Mutations in an antibody Fv modelled against a Litorivicinus lipolyticus transporter

The surface covered by the antibody runs from a short strand through a charged loop, along a glutamine-rich helix, and on into a second loop and strand. It belongs to a transporter from Litorivicinus lipolyticus, and the sequence used may represent only one domain. All structures and binding effects described here are computed predictions, not measurements.

Target sequence: MLLGLDPRLSPDLLHALASMGHGDSIALVDANYPAAAQATRLICARGFGLIDALQAVQSLLPLESASMPNAERPIHQKIQQCCKISVAPLPDSEFYSAVRGCFAIVATGAPELYGNVVLTKAAIGS

Starting Fv sequence: VH: EVQLVESGGGLVQPGGSLRLSCAASGFSLDDYAIHWVRQAPGKGLEWVASIFAGEGETYYADSVKGRFTISADTSKNTAYLQMNSLRAEDTAVYYCARRGELETYTVLVYWGQGTLVTVSS VL: DIQMTQSPSSLSASVGDRVTITCRASQSIYDDLAWYQQKPGKAPKLLIYSASKLQSGVPSRFSGSRSGTDFTLTISSLQPEDFATYYCQQSKNLPSYTFGQGTKVEIK

In silico complex, binder last:
């Protein structure tokens, strides 16, 4: 545990976040998502729900865009409420193509169907 | 093609009960929440309750919590608002509404015509 | 909970006038704000979403903007059919849809 860092940020997650450049994306996915089969870089966070992972990541990652599946379940309203920017719902084919193209995929323990979000890094220095 | 039709409004005495229906067509209640919004005569819009029928989750405004119950019958594609212990301040036109698609995800795009509930002695 | 403060409560204007209506959110909601038009006896109709984006079929004389927690609906040249009440609605904290108190626009 480090001073000034969210304690949910693991060494592997910190390494991935620090390695991302402007315009790189990171996916946070539910427990049913085939993350290991699809990830370029897999981060296991099965001890956390989706909202926990989102809170931890966005405490450090500056966001320029965010997207989620086009579904209206309670989890999607929680994602919209929690995220520091507006979250764009996408059609399934477009959204899951974006997940497969992410710099890293964080495999959470979230039980919610379609409990997935893609976050894109903004440039620092506004 | 998306349509919402409210029914069941009427005159009721204080302390009475009434059940509103919201018949949906052009989409499935398994995939979309139904939201009830009311408007007292000459007043603004007030959210009342929401149901996510696919998940079985319900949400209520503090002003109606404990008195109103929202439910759905997905086989009939219909949501219901059971209103008990009615008060004069519950007098309003009651709308059911559904969110839009994609860019209008967080806004209510589809509205029914509304049904009037009058709570009066 | 997010409170939406809308002003003015009513206004009168002539056909062709520029009309401005404002909403202030009690906390940051980013661009998560919508504007609705409601005519007497009708359900609300969406005009603007995401603070500034025009809904399909809405005339281009309607526009929306944001400065911090202050949001503005502008009608650039008021038409007779624009007599209505206008509401803002926050889209950040759902499903508890929170509306402004409304602004009644009267022609003349």

Residues are numbered sequentially along each chain, not by an antibody scheme. At the outset, the heavy chain surrounds target Glu72 and the neighbouring Asn70, Arg73 and Pro74, while the light chain meets target Gln77, Gln80, Gln81 and the loop from Cys83 to Ser86. Each step is compared with the parent sequence, meaning the best design up to that point.

The first step examines heavy-chain Y105W, in CDR-H3. Predicted binding is enhanced. The tyrosine packs against target Met68, Ala71 and Pro89 and hydrogen-bonds to the Ala71 backbone. Tryptophan keeps Met68 and Pro89, exchanges Ala71 for Gln80, and bonds to the backbone of target Val87 instead. Light-chain Asp32 and the backbone of light-chain Ser91 also gain hydrogen bonds to target Gln80, suggesting that the larger ring both fills the site and positions that glutamine. The mutation enters the parent sequence.

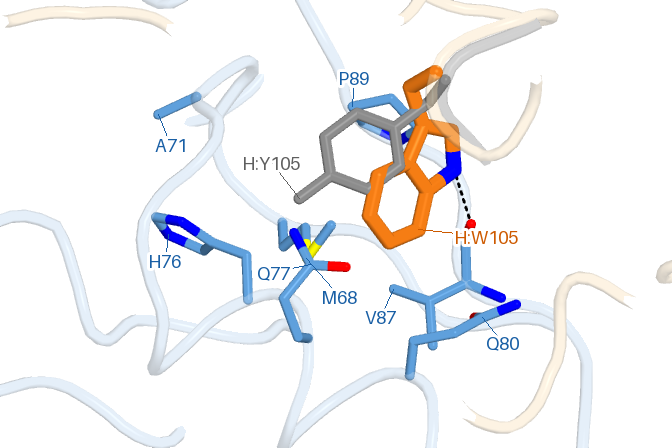
Heavy-chain Y105W, with the old side chain in gray, the new one in orange, and target residues including Met68, Gln80, Val87 and Pro89 in blue. These views use one predicted model apiece and draw its polar contacts as dashes; the text counts only contacts that most of the models share.

Light-chain S91T, in CDR-L3, seems neutral for modelled binding. Both residues reach target Gln80 through their backbone, which probably explains why an added methyl group matters little. Serine is retained.

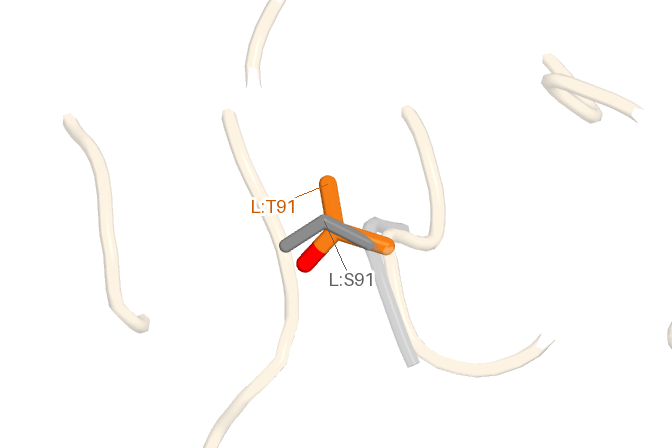
Light-chain S91T, with no target residue near enough to be drawn.

Heavy-chain E55W, in CDR-H2, is probably a neutral change by the prediction. Glutamate packs against target Arg73 and Pro74 and forms a salt bridge with the arginine. Tryptophan gives up the charge pair but covers both residues and Glu72. Meanwhile heavy-chain His35 loses its bond to target Glu72, and heavy-chain Phe52 leaves target Arg73 and Pro74. Gains and losses may cancel, and the parent sequence stands.

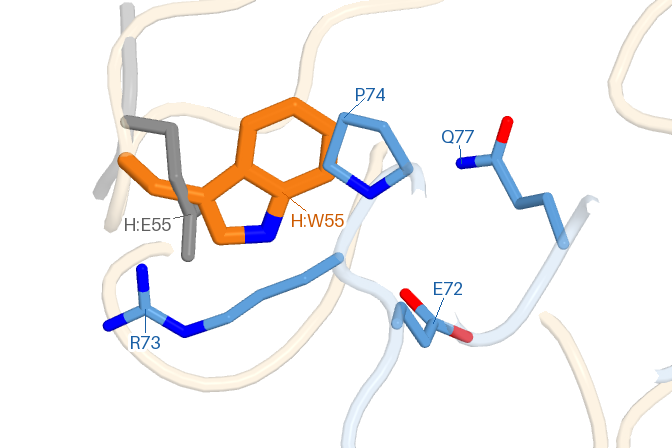
Heavy-chain E55W beside target Glu72, Arg73 and Pro74, with the old binder superimposed on the new pose.

For light-chain K92R, in CDR-L3, the computed effect on binding is essentially null. Lysine hydrogen-bonds to the backbone of target Gln80, Cys83 and Ile85, where the helix gives way to a loop. Arginine keeps these bonds, adds the Gln81 backbone, and takes over packing on Gln81 from light-chain Asn93. Either long, positive side chain appears to suit the exposed carbonyl oxygens. Lysine stays.

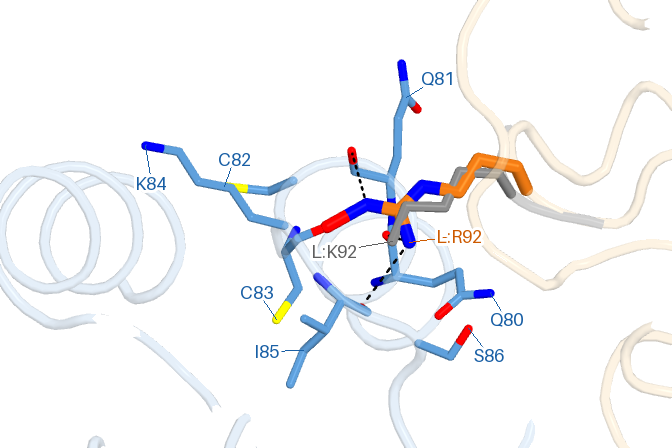
Light-chain K92R near target Gln80, Gln81, Cys83 and Ile85.

The next step examines light-chain K92S. Predicted binding is greatly diminished. No reliable pose emerges, so the new contacts cannot be described. Serine is short and uncharged, and presumably cannot span the backbone groups that lysine and arginine both reach. The mutation is dropped.

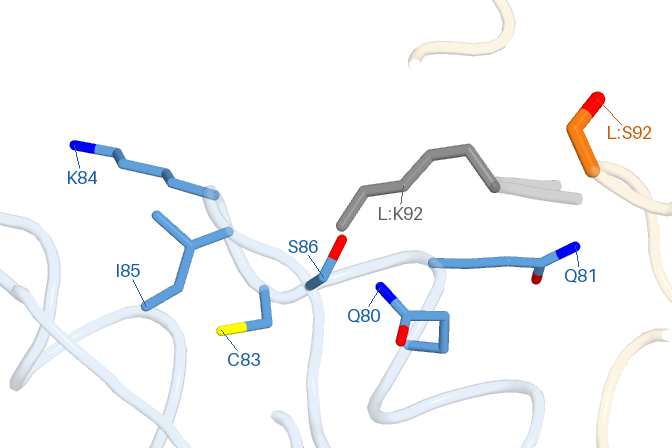
Light-chain K92S with target Gln80, Cys83, Ile85 and their neighbours.

Light-chain D32Y, in CDR-L1, seems to hurt modelled binding. Aspartate hydrogen-bonds to target Gln80 and Ser86, whereas tyrosine only rests against Gln80. Light-chain Lys92 also rearranges, losing the backbone of target Cys83 and Ile85 while gaining that of Gln81. A new salt bridge from heavy-chain Asp31 to target Arg73 does not make up the difference. A compact hydrogen-bond acceptor likely fits this polar spot better than a bulky ring, and aspartate is kept.

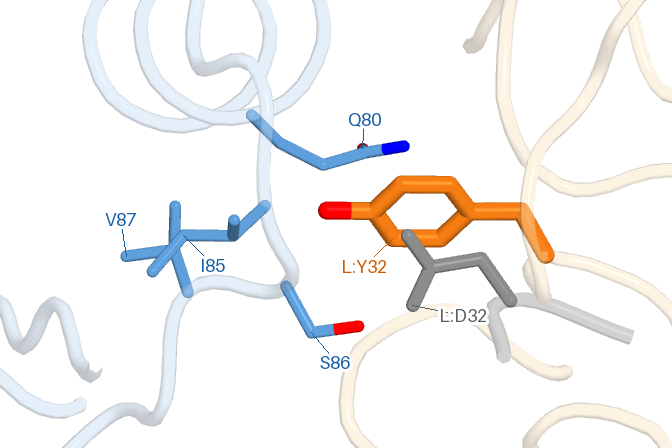
Light-chain D32Y facing target Gln80 and Ser86.

Heavy-chain R99K, in CDR-H3, probably gives a worse binder, according to the prediction. Lysine preserves the packing and salt bridge with target Glu72 and even adds a hydrogen bond to target Gln77, so the contacts do not explain the decline. The flat guanidinium group of arginine may simply pair better with the carboxylate. The parent sequence is unchanged.

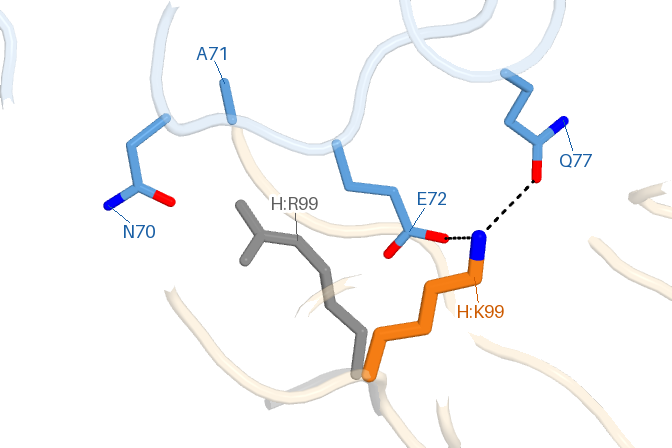
Heavy-chain R99K near target Asn70, Glu72 and Gln77.

Light-chain Y30L, in CDR-L1, has no appreciable effect on computed binding. Leucine packs against target Lys84 and Ile85 as tyrosine does, but cannot hydrogen-bond to the Lys84 backbone. Light-chain Lys92 also loses its bond to target Ile85. Nonpolar cover thus seems sufficient at position 30, though tyrosine remains.

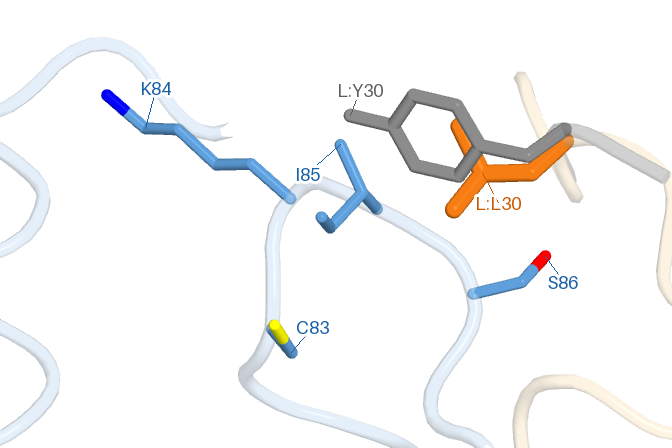
Light-chain Y30L alongside target Lys84 and Ile85.

Here heavy-chain W105L is examined. Predicted binding falls sharply, and the complex cannot be modelled with confidence. Leucine lacks both the broad ring that lies against target Met68, Gln80 and Pro89 and a donor for the Val87 backbone. Since tyrosine also supports a pose, an aromatic ring bearing a donor may be what this site requires. Tryptophan is retained.

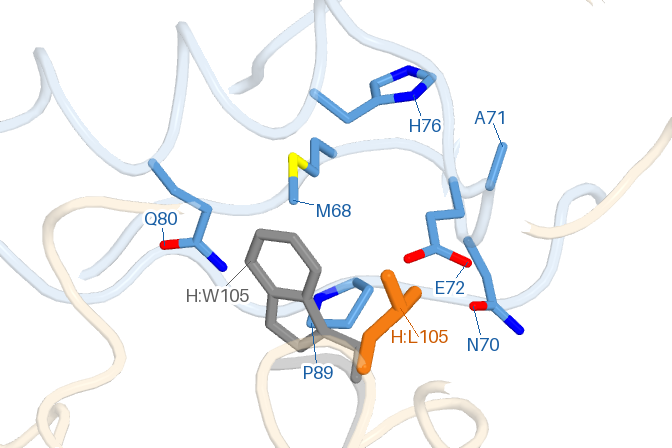
Heavy-chain W105L among target residues including Met68, Gln80 and Pro89.

Light-chain S52D, in CDR-L2, seems to help modelled binding. Neither serine nor aspartate touches the target consistently, so the contacts offer no explanation. An indirect effect of the added negative charge is possible but unproven. The mutation joins the parent sequence.

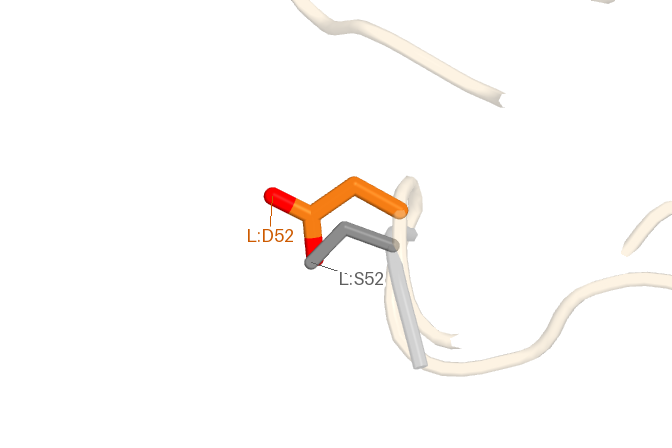
Light-chain S52D, which has no target residue close enough to show.

Heavy-chain E57L, in CDR-H2, is expected to give a much worse binder. Glutamate packs against target Pro74, but with leucine the pose shifts and the side chain meets target Gln55 instead. Heavy-chain Ala33, Phe52 and Arg99 lose contacts with target Glu72, Gln77 and Asn70, respectively. A nonpolar residue here may favor a competing placement that disturbs the heavy-chain interface. Glutamate stays.

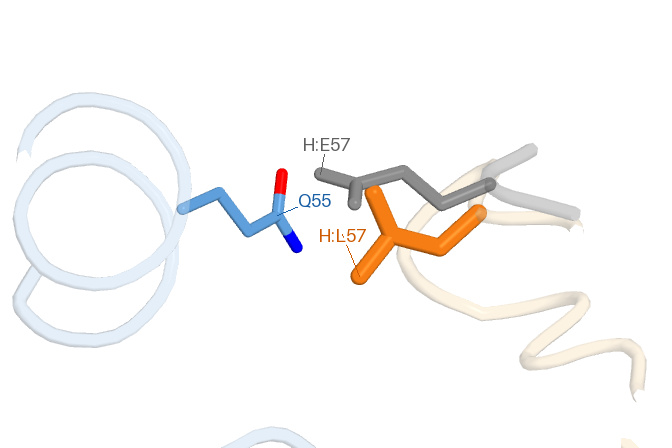
Heavy-chain E57L near target Gln55, with the old binder overlaid on the new pose.

For the reversion heavy-chain W105Y, the computed effect on binding is unfavorable. Tyrosine bonds to the target Ala71 backbone again and packs on Glu72, but leaves Gln80 and Val87. The bonds from light-chain Asp32 and Ser91 to target Gln80 disappear too. This mirrors the first step and supports the idea that tryptophan helps both chains engage Gln80. The parent sequence keeps it.

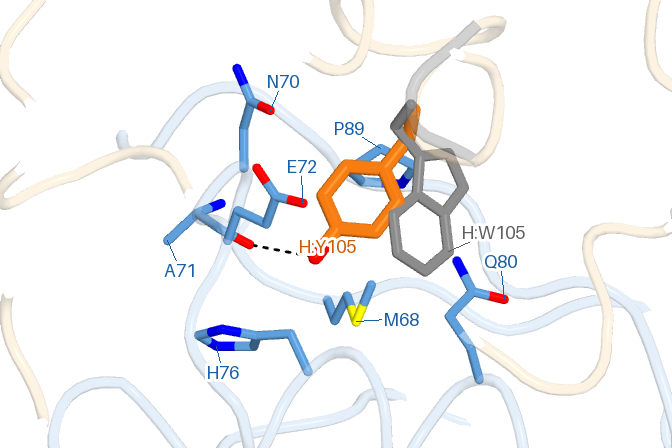
Heavy-chain W105Y with target Met68, Ala71, Glu72, Gln80 and Pro89.

The following step examines heavy-chain T106V, in CDR-H3. Predicted binding is about the same. Threonine only grazes target Gln80, and the similarly shaped valine sits more firmly against it. Heavy-chain Ala33 stops packing on target Glu72 and heavy-chain Arg99 loses its bond to target Asn70, perhaps offsetting that gain. Threonine is kept.

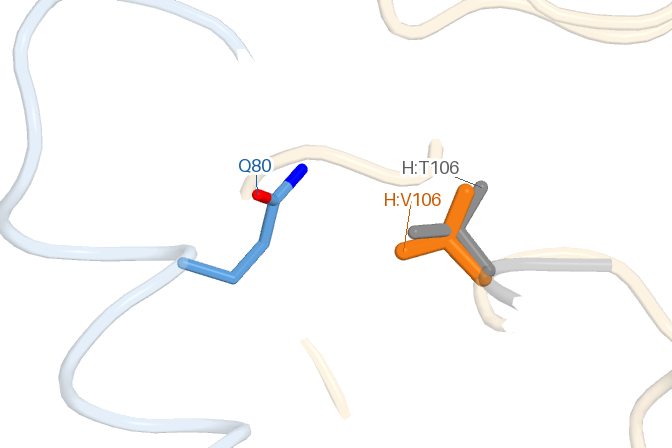
Heavy-chain T106V next to target Gln80.

Heavy-chain A53P, in CDR-H2, seems to help modelled binding greatly. Alanine makes no lasting contact, whereas proline packs against target Glu72. Heavy-chain Tyr59 comes to lie on target Pro74, while heavy-chain Glu55 loses its contacts there and with Arg73, including the salt bridge. Proline restricts the backbone and may hold the loop in a better-fitting shape. The mutation is carried forward.

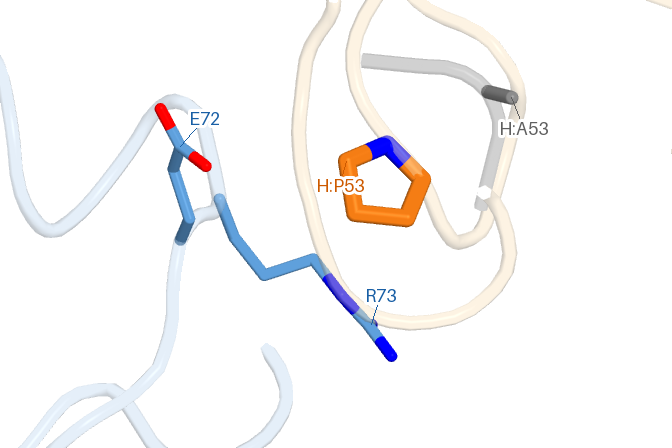
Heavy-chain A53P beside target Glu72 and Arg73.

Heavy-chain P53V is predicted to give a far worse binder. Like alanine, valine makes no stable contact with the target. Heavy-chain Glu55 returns to target Arg73 and Pro74, and heavy-chain Tyr59 lets go of Pro74. The benefit therefore seems to come from proline's ring and backbone geometry, not from nonpolar bulk alone. Proline is retained.

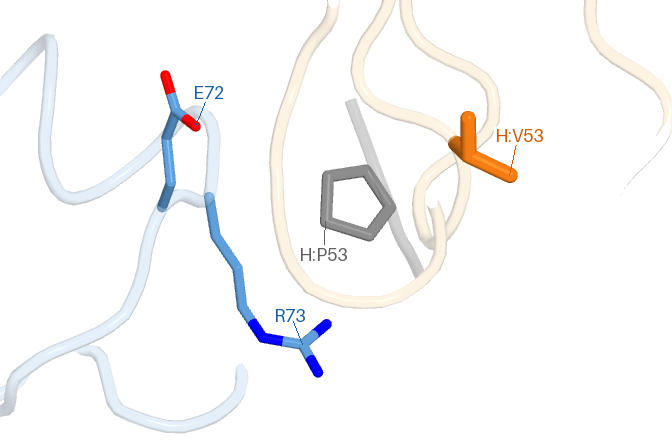
Heavy-chain P53V near target Glu72 and Arg73.

The best design overall combines heavy-chain A53P and Y105W with light-chain S52D. It is predicted to bind far better than the starting Fv, and its interface is modelled with confidence.

Final Fv sequence: VH: EVQLVESGGGLVQPGGSLRLSCAASGFSLDDYAIHWVRQAPGKGLEWVASIFPGEGETYYADSVKGRFTISADTSKNTAYLQMNSLRAEDTAVYYCARRGELETWTVLVYWGQGTLVTVSS VL: DIQMTQSPSSLSASVGDRVTITCRASQSIYDDLAWYQQKPGKAPKLLIYSADKLQSGVPSRFSGSRSGTDFTLTISSLQPEDFATYYCQQSKNLPSYTFGQGTKVEIK

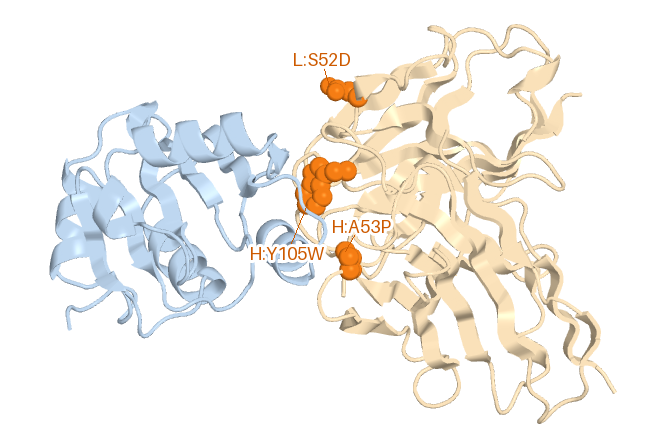
The whole final complex, with the target in pale blue, the binder in pale orange, and side chains that differ from the start as orange spheres.

The predictions favor a binder that grips both target Glu72 and the region around target Gln80. At Glu72 they favor arginine at heavy-chain 99 and proline at heavy-chain 53, alongside the untested heavy-chain Ala33, His35 and Phe52. Between target Met68, Gln80 and Pro89, they prefer tryptophan at heavy-chain 105 to tyrosine. The backbone at the end of the helix calls for lysine or arginine at light-chain 92, and target Gln80 and Ser86 suit aspartate at light-chain 32. Aspartate is also preferred at light-chain 52, for unclear reasons. Heavy-chain 55 and 106 and light-chain 30 and 91 tolerate the mutations tried. The predictions argue most strongly against leucine at heavy-chain 57 or 105, replacing the heavy-chain 53 proline, and serine at light-chain 92, and also against tyrosine at light-chain 32 and lysine at heavy-chain 99.